# Reading a nanobody interface, one mutation at a time: a Streptomyces arylamine N-acetyltransferase

## The starting design and how it sits

The target is an arylamine N-acetyltransferase family protein from Streptomyces; enzymes of this family typically move an acetyl group from acetyl-CoA onto arylamines. The binder is a nanobody of 125 residues. Both structures and binding changes here are computed: each outcome reflects how a structure prediction model rates the variant's interface, and nothing has been measured.

Target sequence: MTGEFVWGGGDLDFDAYLARIGVGGTVRPDLATLRAVHRGHVAAFPFENLEILLGRPVLLDVKALQDKMVAQRRGGYCYEQNLLFAAVLERIGFSFTGIGARIRMGSDKLRPVTHMALKVEADGEQWLCDVGFGGEGLLEPLPFRDGIQAGQGGWTFGIERESQDVRVLRSLHPEGWFDLYAFGPAPTGCCPPSP

Starting binder sequence: QVQLVESGGGSVQAGGSLRLSCAASGTISSIKDMGWFRQAPGKEREGVAALLTRGTAKYYADSVKGRFTVSLDNAKNTVYLQMNSLKPEDTALYYCAASIKLLFGVVDEEDYDYWGQGTQVTVSA

This is the structural model for those sequences.
Amino acid sequence: MTGEFVWGGGDLDFDAYLARIGVGGTVRPDLATLRAVHRGHVAAFPFENLEILLGRPVLLDVKALQDKMVAQRRGGYCYEQNLLFAAVLERIGFSFTGIGARIRMGSDKLRPVTHMALKVEADGEQWLCDVGFGGEGLLEPLPFRDGIQAGQGGWTFGIERESQDVRVLRSLHPEGWFDLYAFGPAPTGCCPPSP
Amino acid sequence: QVQLVESGGGSVQAGGSLRLSCAASGTISSIKDMGWFRQAPGKEREGVAALLTRGTAKYYADSVKGRFTVSLDNAKNTVYLQMNSLKPEDTALYYCAASIKLLFGVVDEEDYDYWGQGTQVTVSA
Repeated sequence: MTGEFVWGGGDLDFDAYLARIGVGGTVRPDLATLRAVHRGHVAAFPFENLEILLGRPVLLDVKALQDKMVAQRRGGYCYEQNLLFAAVLERIGFSFTGIGARIRMGSDKLRPVTHMALKVEADGEQWLCDVGFGGEGLLEPLPFRDGIQAGQGGWTFGIERESQDVRVLRSLHPEGWFDLYAFGPAPTGCCPPSP
Repeated sequence: QVQLVESGGGSVQAGGSLRLSCAASGTISSIKDMGWFRQAPGKEREGVAALLTRGTAKYYADSVKGRFTVSLDNAKNTVYLQMNSLKPEDTALYYCAASIKLLFGVVDEEDYDYWGQGTQVTVSA
């Protein structure tokens, strides 16, 4: 079953966003633009989860995200970052889908979906994009291919297929690969997240 | 606990319109995503439309894009599905669902925590 998200790109002050991340010139739905916007976003917006820690409502509408992150120059947590980024990609004209992800950080315990990433089409290929992972996250798009390994900003990242439908984003450490998060359905017949 | 109650189903001729409602009650402050699924006879249940309760993003299955609109009345904690230009293949049992997790790009039933009982929509040729 395929479907289409409406991400709210029409609600952006697009010029203000591009200025905030330091991206100029002509933007198109191509790989060069995707890389520039991904890197610019990560460089401009730090990970921030203060609203969550203070127990405040987190507003995820594009106007609220733009006000907080672009106008007030604050950061955001994973959904704030990636939902703003998704609205931007929609506005530029990229084709993409959202991906729900389960955090691992070295554990194989089944966790609920609490993270997101994007699968973006550019230049005839698919790319994993994620501007909202705190810590050792992607700086730029990673080819969405099983077994890929690519260096970015001092890290080597990879995608490993664990089963027919489950994939894991990993980073390479001196001790070996370290799982960051998994995406794909929960295993059949497994107990739901421990109550 | 969250309870979901659908209404607005019925019979209509092809080309007609219906509006489904899903009223949420209980501990609804934790709900982050609400949506509609449907199950036609002999088929698996499929996602139809969804929205973030505190965000802009909305999801529509390809089969309903341009014809269906999902919306939320926050004051009434009610999600609506406006169904226009109905076709016989839209005949199904329609379910409201809610999640305490933020969902996007995925409309899988195992990601939804609460379900309504369903309301029947029948579209005749």

In the modelled complex, CDR2 and the framework just after it run along the target's first strand. The backbones of binder Lys58, Tyr60 and Asp62 hydrogen-bond with target Val6, Glu4 and Thr2, while binder Arg54 pairs through its backbone with target Leu60 and Asp61. Binder Thr56 uses its side chain to hydrogen-bond to the backbone of target Val62. Ala57 rests against target Trp7, Tyr59 against Gly3 and Phe5, and Lys65 forms a salt bridge with Glu4. From CDR3, binder Leu102 meets target Leu60 and Tyr79, and Phe104 reaches Phe5, Trp7, Tyr79 and Met116.

Each trial below mutates the parent sequence, meaning the best design so far.

## Trial 1: A57L

This single mutation in CDR2 is predicted to strengthen binding, and Leu57 enters the parent sequence. Ala57 touches only target Trp7; Leu57 keeps that contact and adds Phe5. The likely reason is size: a larger nonpolar side chain covers more of this aromatic patch.

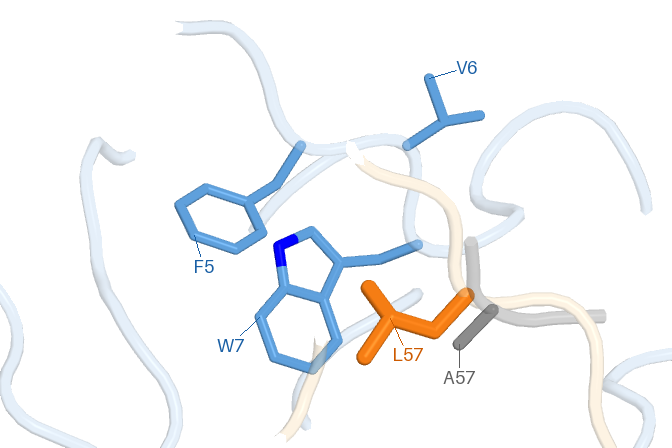
Close-up of A57L, with the old side chain in gray, the new one in orange and target residues Phe5, Val6 and Trp7 in blue. Dashes in these pictures mark polar contacts in a single prediction; some don't hold up in repeat predictions, and the text doesn't count them.

## Trial 2: D33T + T56S + K58R

One mutation in CDR1 joins two in CDR2, and the set is predicted to be beneficial; all three are carried forward. Residue 33 has no steady target contact before or after. Ser56 keeps the side-chain hydrogen bond to the backbone of target Val62 and also sits against Asp61. Arg58 keeps the backbone pairing with Val6, and binder Asp62 gains a hydrogen bond to Thr2. Serine retains threonine's hydroxyl, which probably explains why the bond at 56 survives, but the gain cannot be assigned to any one mutation.

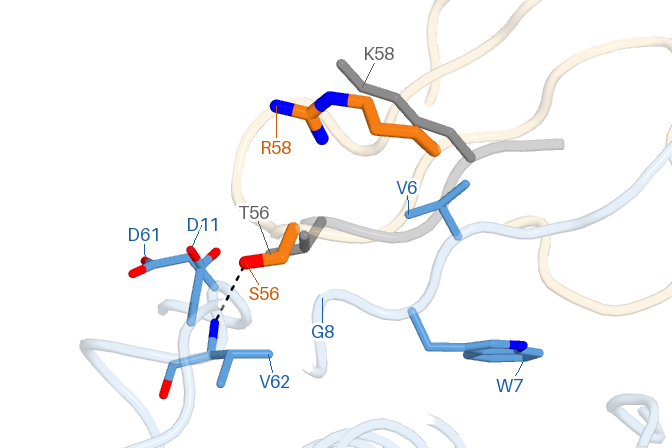
Close-up of T56S and K58R beside target residues including Val6, Asp61 and Val62.

## Trial 3: S56E + F104S

Here one mutation falls in CDR2 and the other in CDR3. Together they are predicted to be strongly deleterious, so the parent sequence stands. In the parent, Ser56 bonds to the backbone of target Val62, and Phe104 lies among Trp7, Tyr79, Gly98, Gly100 and Met116. The model finds no reliable placement for the variant, so its new contacts cannot be read. Replacing a large aromatic ring with small, polar serine plausibly empties the nonpolar pocket, though Glu56 may share the blame.

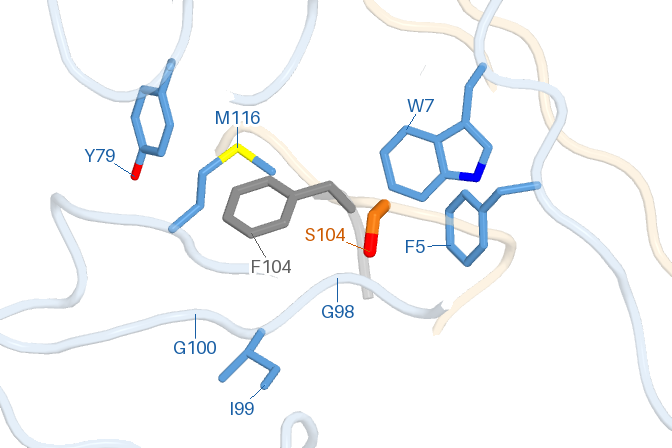
Close-up of F104S, the variant laid onto the earlier design's pose, near target residues including Trp7, Tyr79 and Met116.

## Trial 4: R54G + L102P

This pair, in CDR2 and CDR3, is predicted to strengthen binding, and both mutations join the parent sequence. Gly54 still pairs through its backbone, now with target Leu60 alone. Pro102 keeps Tyr79 but gives up Leu60, while binder Tyr59 gains contact with Glu4. Since Arg54 was bonding through its backbone, losing its side chain may cost little; the contacts do not show which mutation helps.

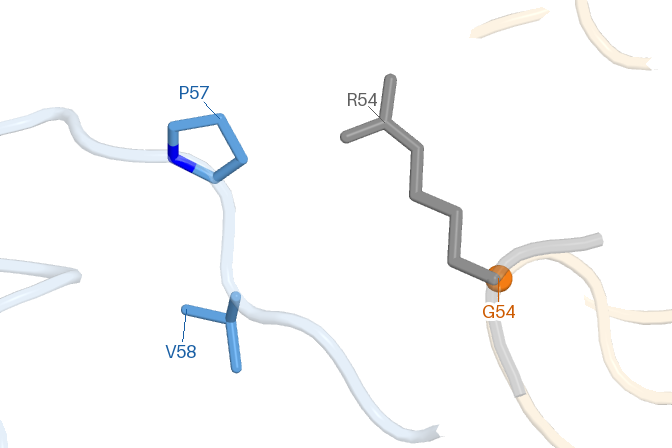
Close-up of R54G, with target residues Pro57 and Val58 drawn.

## Trial 5: L57N + R58W + G105Y

Two CDR2 mutations and one in CDR3 are predicted to weaken binding severely, and none is kept. The parent's Leu57 covers target Phe5 and Trp7, Arg58 pairs through its backbone with Val6, and Gly105 only grazes Phe5 and Gly98. The variant has no trustworthy pose. Polar asparagine is a poor match for the aromatic patch, which may contribute, but the bulky residues at 58 and 105 are equally open to suspicion.

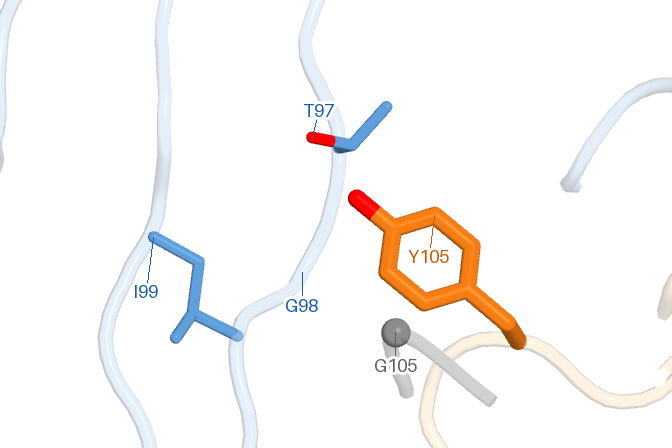
Close-up of G105Y, the variant laid onto the earlier design's pose, near target residues Thr97, Gly98 and Ile99.

## Trial 6: K101R + G105T

Both mutations lie in CDR3, and the pair is predicted to be deleterious; the parent sequence is unchanged. Residue 101 makes no steady target contact as lysine or as arginine. Thr105 actually gains ground, resting against target Gly98 and Ile99 where glycine had only a slight touch. The contacts therefore do not explain the loss.

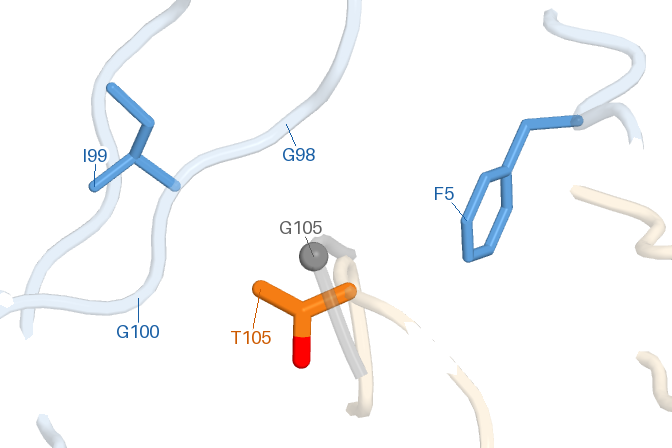
Close-up of G105T beside target residues Phe5, Gly98, Ile99 and Gly100.

## Trial 7: G105T + V106S

Thr105 returns with a different CDR3 neighbor, and this time the predicted effect is neutral, so neither mutation is adopted. Thr105 sits against target Ile99, Ser106 lightly meets Phe5, and binder Phe104 also picks up Ile99. These small additions bring no predicted gain, a reminder that more contacts need not mean stronger binding.

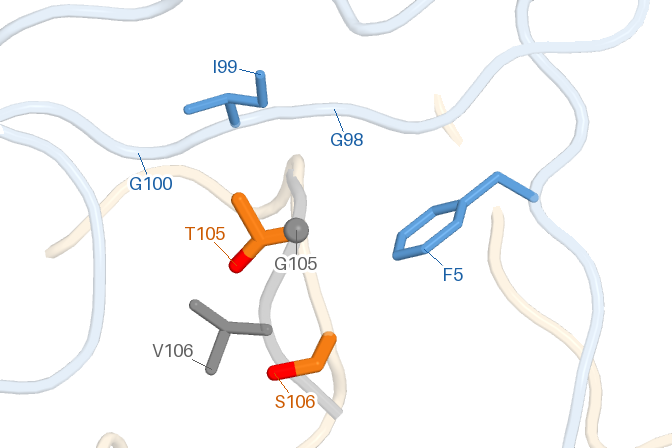
Close-up of G105T and V106S beside target residues Phe5, Gly98, Ile99 and Gly100.

## Trial 8: L57M + Y59M

Two methionines enter CDR2, and binding is predicted to weaken greatly; the parent sequence keeps Leu57 and Tyr59. There, Tyr59 hydrogen-bonds through its side chain to the backbone of target Gly3 and lies against Gly3, Glu4 and Phe5, while Leu57 covers Phe5 and Trp7. No dependable pose emerges for the variant. Methionine has no hydroxyl to replace tyrosine's hydrogen bond, a probable part of the cost, although Met57 cannot be cleared.

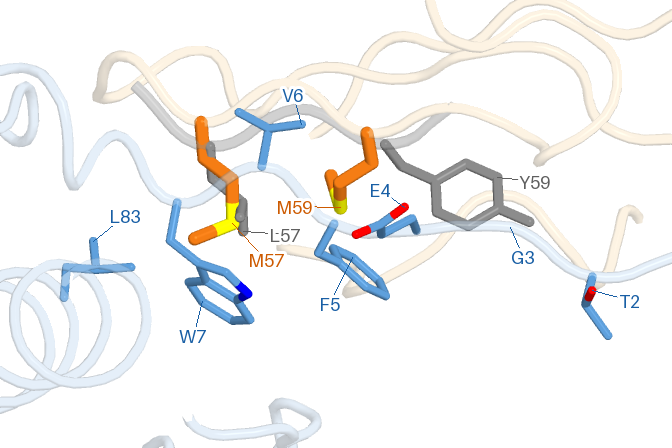
Close-up of Y59M and L57M, the variant laid onto the earlier design's pose, near target residues including Gly3, Phe5 and Trp7.

## Trial 9: I28T + P102L

A CDR1 mutation accompanies the return of leucine at CDR3 position 102. The combination is predicted to be deleterious and is set aside. Residue 28 has no steady target contact in either form. Leu102 regains target Leu60 while keeping Tyr79, yet binder Tyr59 loses its contact with Glu4. Binder Asp62 also no longer sits close to the like-charged Glu4, which should help if anything. On balance, the contacts leave the result unexplained.

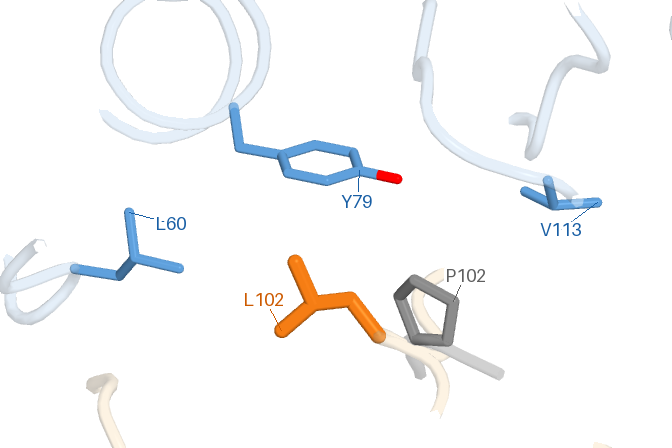
Close-up of P102L beside target residues Leu60, Tyr79 and Val113.

## Trial 10: L52A + L103T + F104W

One CDR2 and two CDR3 mutations are together predicted to weaken binding, and the parent sequence remains. Trp104 touches more of the target than Phe104 did, adding Trp7, Gly98 and Ile99 to Tyr79 and Met116. Elsewhere the interface thins: Ala52 loses target Leu60, Thr103 has only a slight touch on Phe5, and binder Pro102 comes away from Tyr79. Shrinking or polarizing the nonpolar side chains at 52 and 103 may outweigh tryptophan's extra reach.

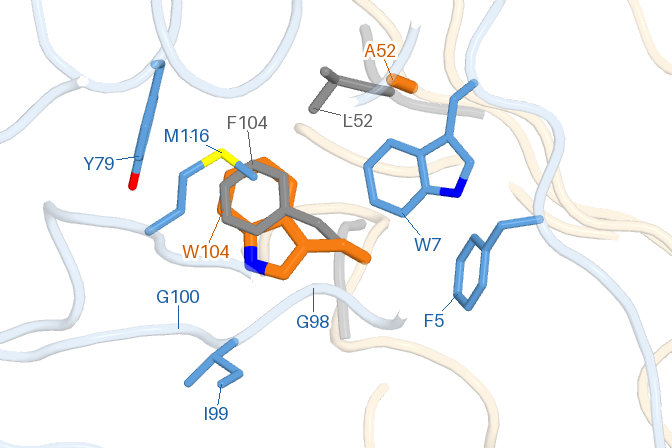
Close-up of F104W and L52A near target residues including Trp7, Tyr79 and Met116.

## Trial 11: G55S + L57M + Y59F

These three CDR2 mutations are predicted to be severely deleterious, and none is carried forward. In the parent, Gly55 lightly touches target Leu60 and Asp61, Leu57 covers Phe5 and Trp7, and Tyr59 bonds to the backbone of Gly3. Again the model offers no pose worth interpreting. Phenylalanine keeps the aromatic ring but lacks the hydroxyl, so the lost hydrogen bond may matter; Ser55 and Met57 remain possible causes.

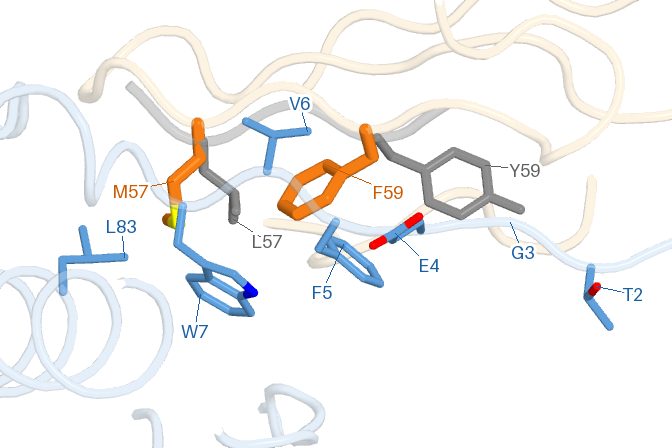
Close-up of L57M and Y59F, the variant laid onto the earlier design's pose, near target residues including Gly3, Phe5 and Trp7.

## Trial 12: K101R

Tested alone, this CDR3 mutation is predicted to be deleterious, and Lys101 stays. Lysine has no steady target contact, whereas arginine just brushes target Val113. Both side chains are positively charged, so a change of charge is not the answer, and the contacts suggest no other.

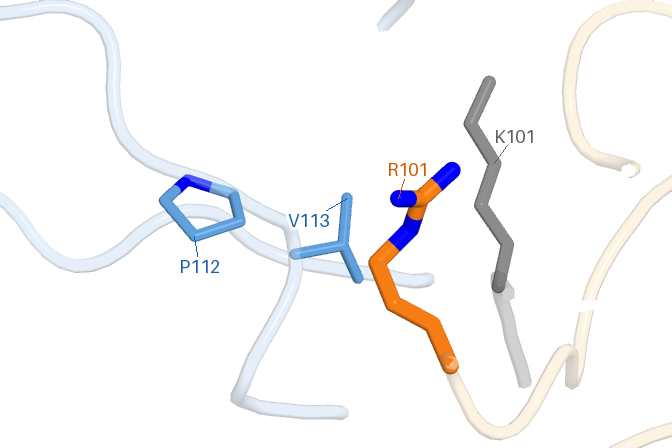
Close-up of K101R beside target residues Pro112 and Val113.

## Trial 13: F104Q

This lone CDR3 mutation is predicted to weaken binding drastically, so Phe104 is retained. In the parent its ring rests against target Tyr79 and Met116; with glutamine, the model cannot place the binder with confidence. With no other mutation present, the loss belongs to this position. Polar glutamine probably cannot replace an aromatic ring in nonpolar surroundings.

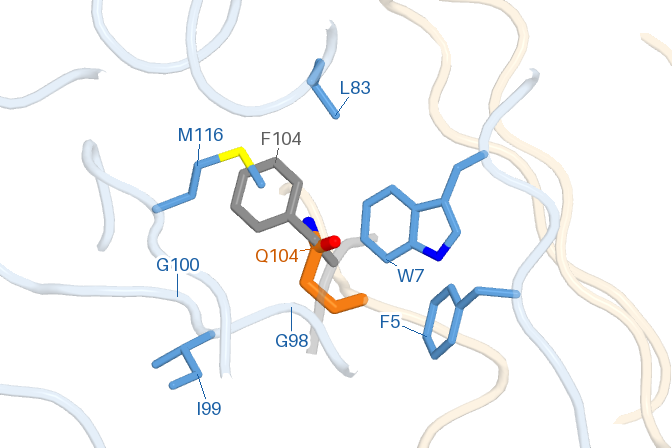
Close-up of F104Q, the variant laid onto the earlier design's pose, near target residues including Trp7, Gly98 and Met116.

## Trial 14: R58K + P102D

Lysine returns to CDR2 position 58 while aspartate enters CDR3 at 102. The pair is predicted to be highly deleterious, leaving the parent sequence as it was. Arg58 pairs with target Val6 through its backbone, and Pro102 sits against Tyr79; the variant yields no reliable pose. Lys58 made the same backbone pairing in earlier designs, so the charged aspartate facing Tyr79 is the likelier problem, though this trial does not separate the two.

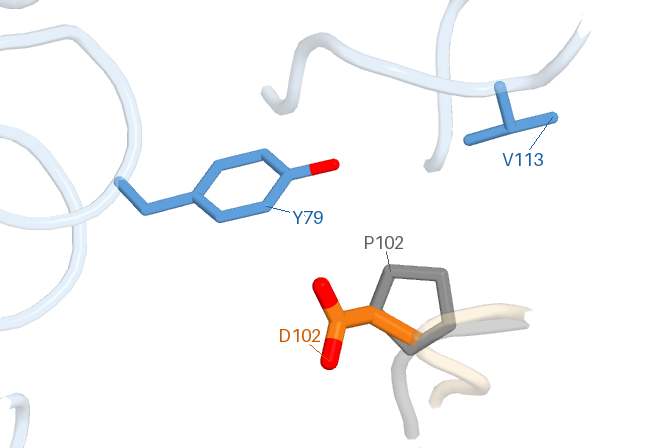
Close-up of P102D, the variant laid onto the earlier design's pose, near target residues Tyr79 and Val113.

## Trial 15: T53V + G105T

A CDR2 mutation joins Thr105 in CDR3, and the pair is predicted to be beneficial; both enter the parent sequence. Residue 53 has no steady target contact before or after. Thr105 now rests against target Val113, where Gly105 had only grazed Phe5 and Gly98. That added contact may help, but Thr105 brought no predicted gain in its earlier pairings, so the credit stays open.

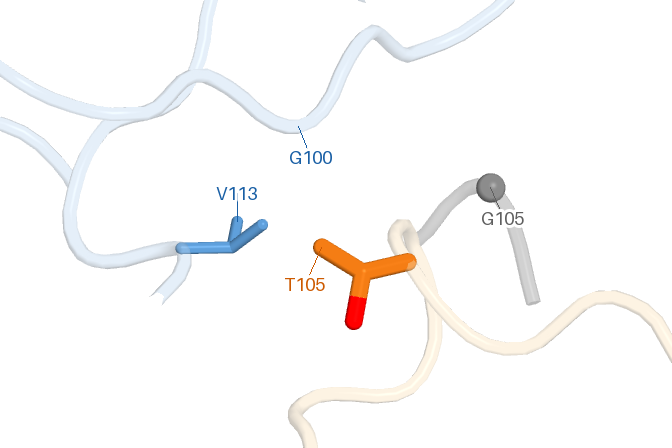
Close-up of G105T, the old binder laid onto the new pose, with target residues Gly100 and Val113.

## Trial 16: I28T + K32E + D108E

Two CDR1 mutations and one in CDR3 are predicted to be neutral overall, and the parent sequence is kept. Residues 28 and 108 make no steady target contact in either form. Glu32 lightly touches target Tyr79, while binder Thr105 loses Val113. With such minor shifts, little change is unsurprising.

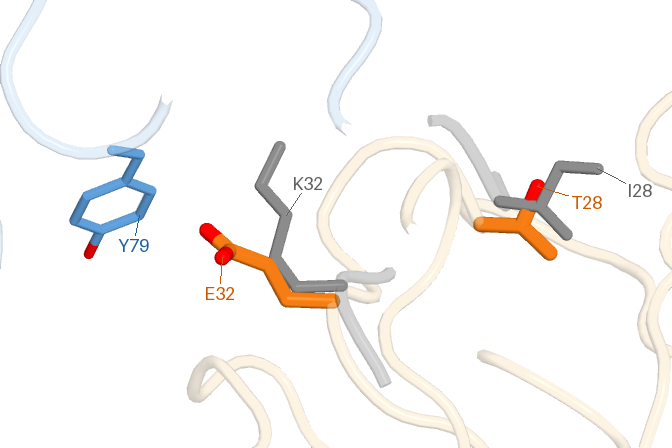
Close-up of K32E and I28T near target residue Tyr79.

## The best design

The best design is the parent sequence left by trial 15. It carries A57L, D33T, T56S, K58R, R54G, L102P, T53V and G105T, and is predicted to bind far more strongly than the starting design.

Best binder sequence: QVQLVESGGGSVQAGGSLRLSCAASGTISSIKTMGWFRQAPGKEREGVAALLVGGSLRYYADSVKGRFTVSLDNAKNTVYLQMNSLKPEDTALYYCAASIKPLFTVVDEEDYDYWGQGTQVTVSA

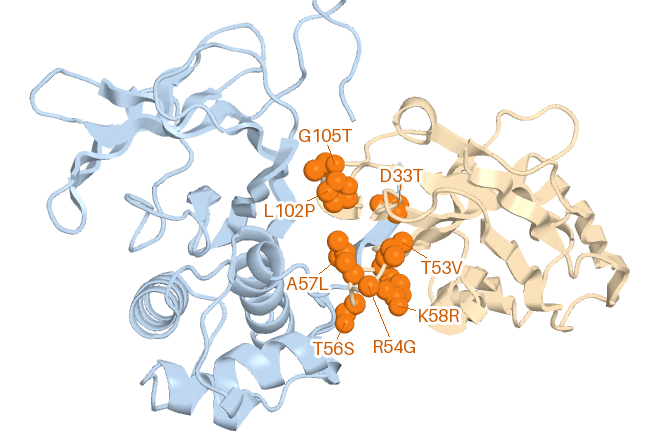
The whole complex, with the target in pale blue, the binder in pale orange and the side chains that differ from the start as orange spheres.

## What this target wants from a binder

The predictions favor a CDR2 that lies along the target's first strand and a CDR3 that fills the nonpolar surface beside it. At position 57, leucine suits target Phe5 and Trp7: it helps on its own, while asparagine and methionine appear only in failed combinations. At 59, tyrosine offers both a ring and a hydrogen bond to Gly3; methionine and phenylalanine both fare badly, though always alongside Met57.

Position 56 favors a small hydroxyl side chain that can bond to the backbone of Val62, and glutamate there is suspect. Positions 54 and 58 contribute backbone pairing, so their side chains seem less critical, but tryptophan at 58 is a risk. Framework residues Tyr60, Asp62 and Lys65 extend the contact along the strand, and Lys65 answers the negative charge of Glu4; none of them was varied.

In CDR3, position 104 needs a large aromatic side chain. Glutamine alone ruins the prediction, and tryptophan, tried only in company, shows no advantage over phenylalanine. Nonpolar residues look sensible at 52, 102 and 103, with proline the favored choice at 102 and aspartate best avoided. Threonine at 105 is acceptable and possibly helpful, while tyrosine is doubtful. Lysine should stay at 101, even though the contacts do not say why.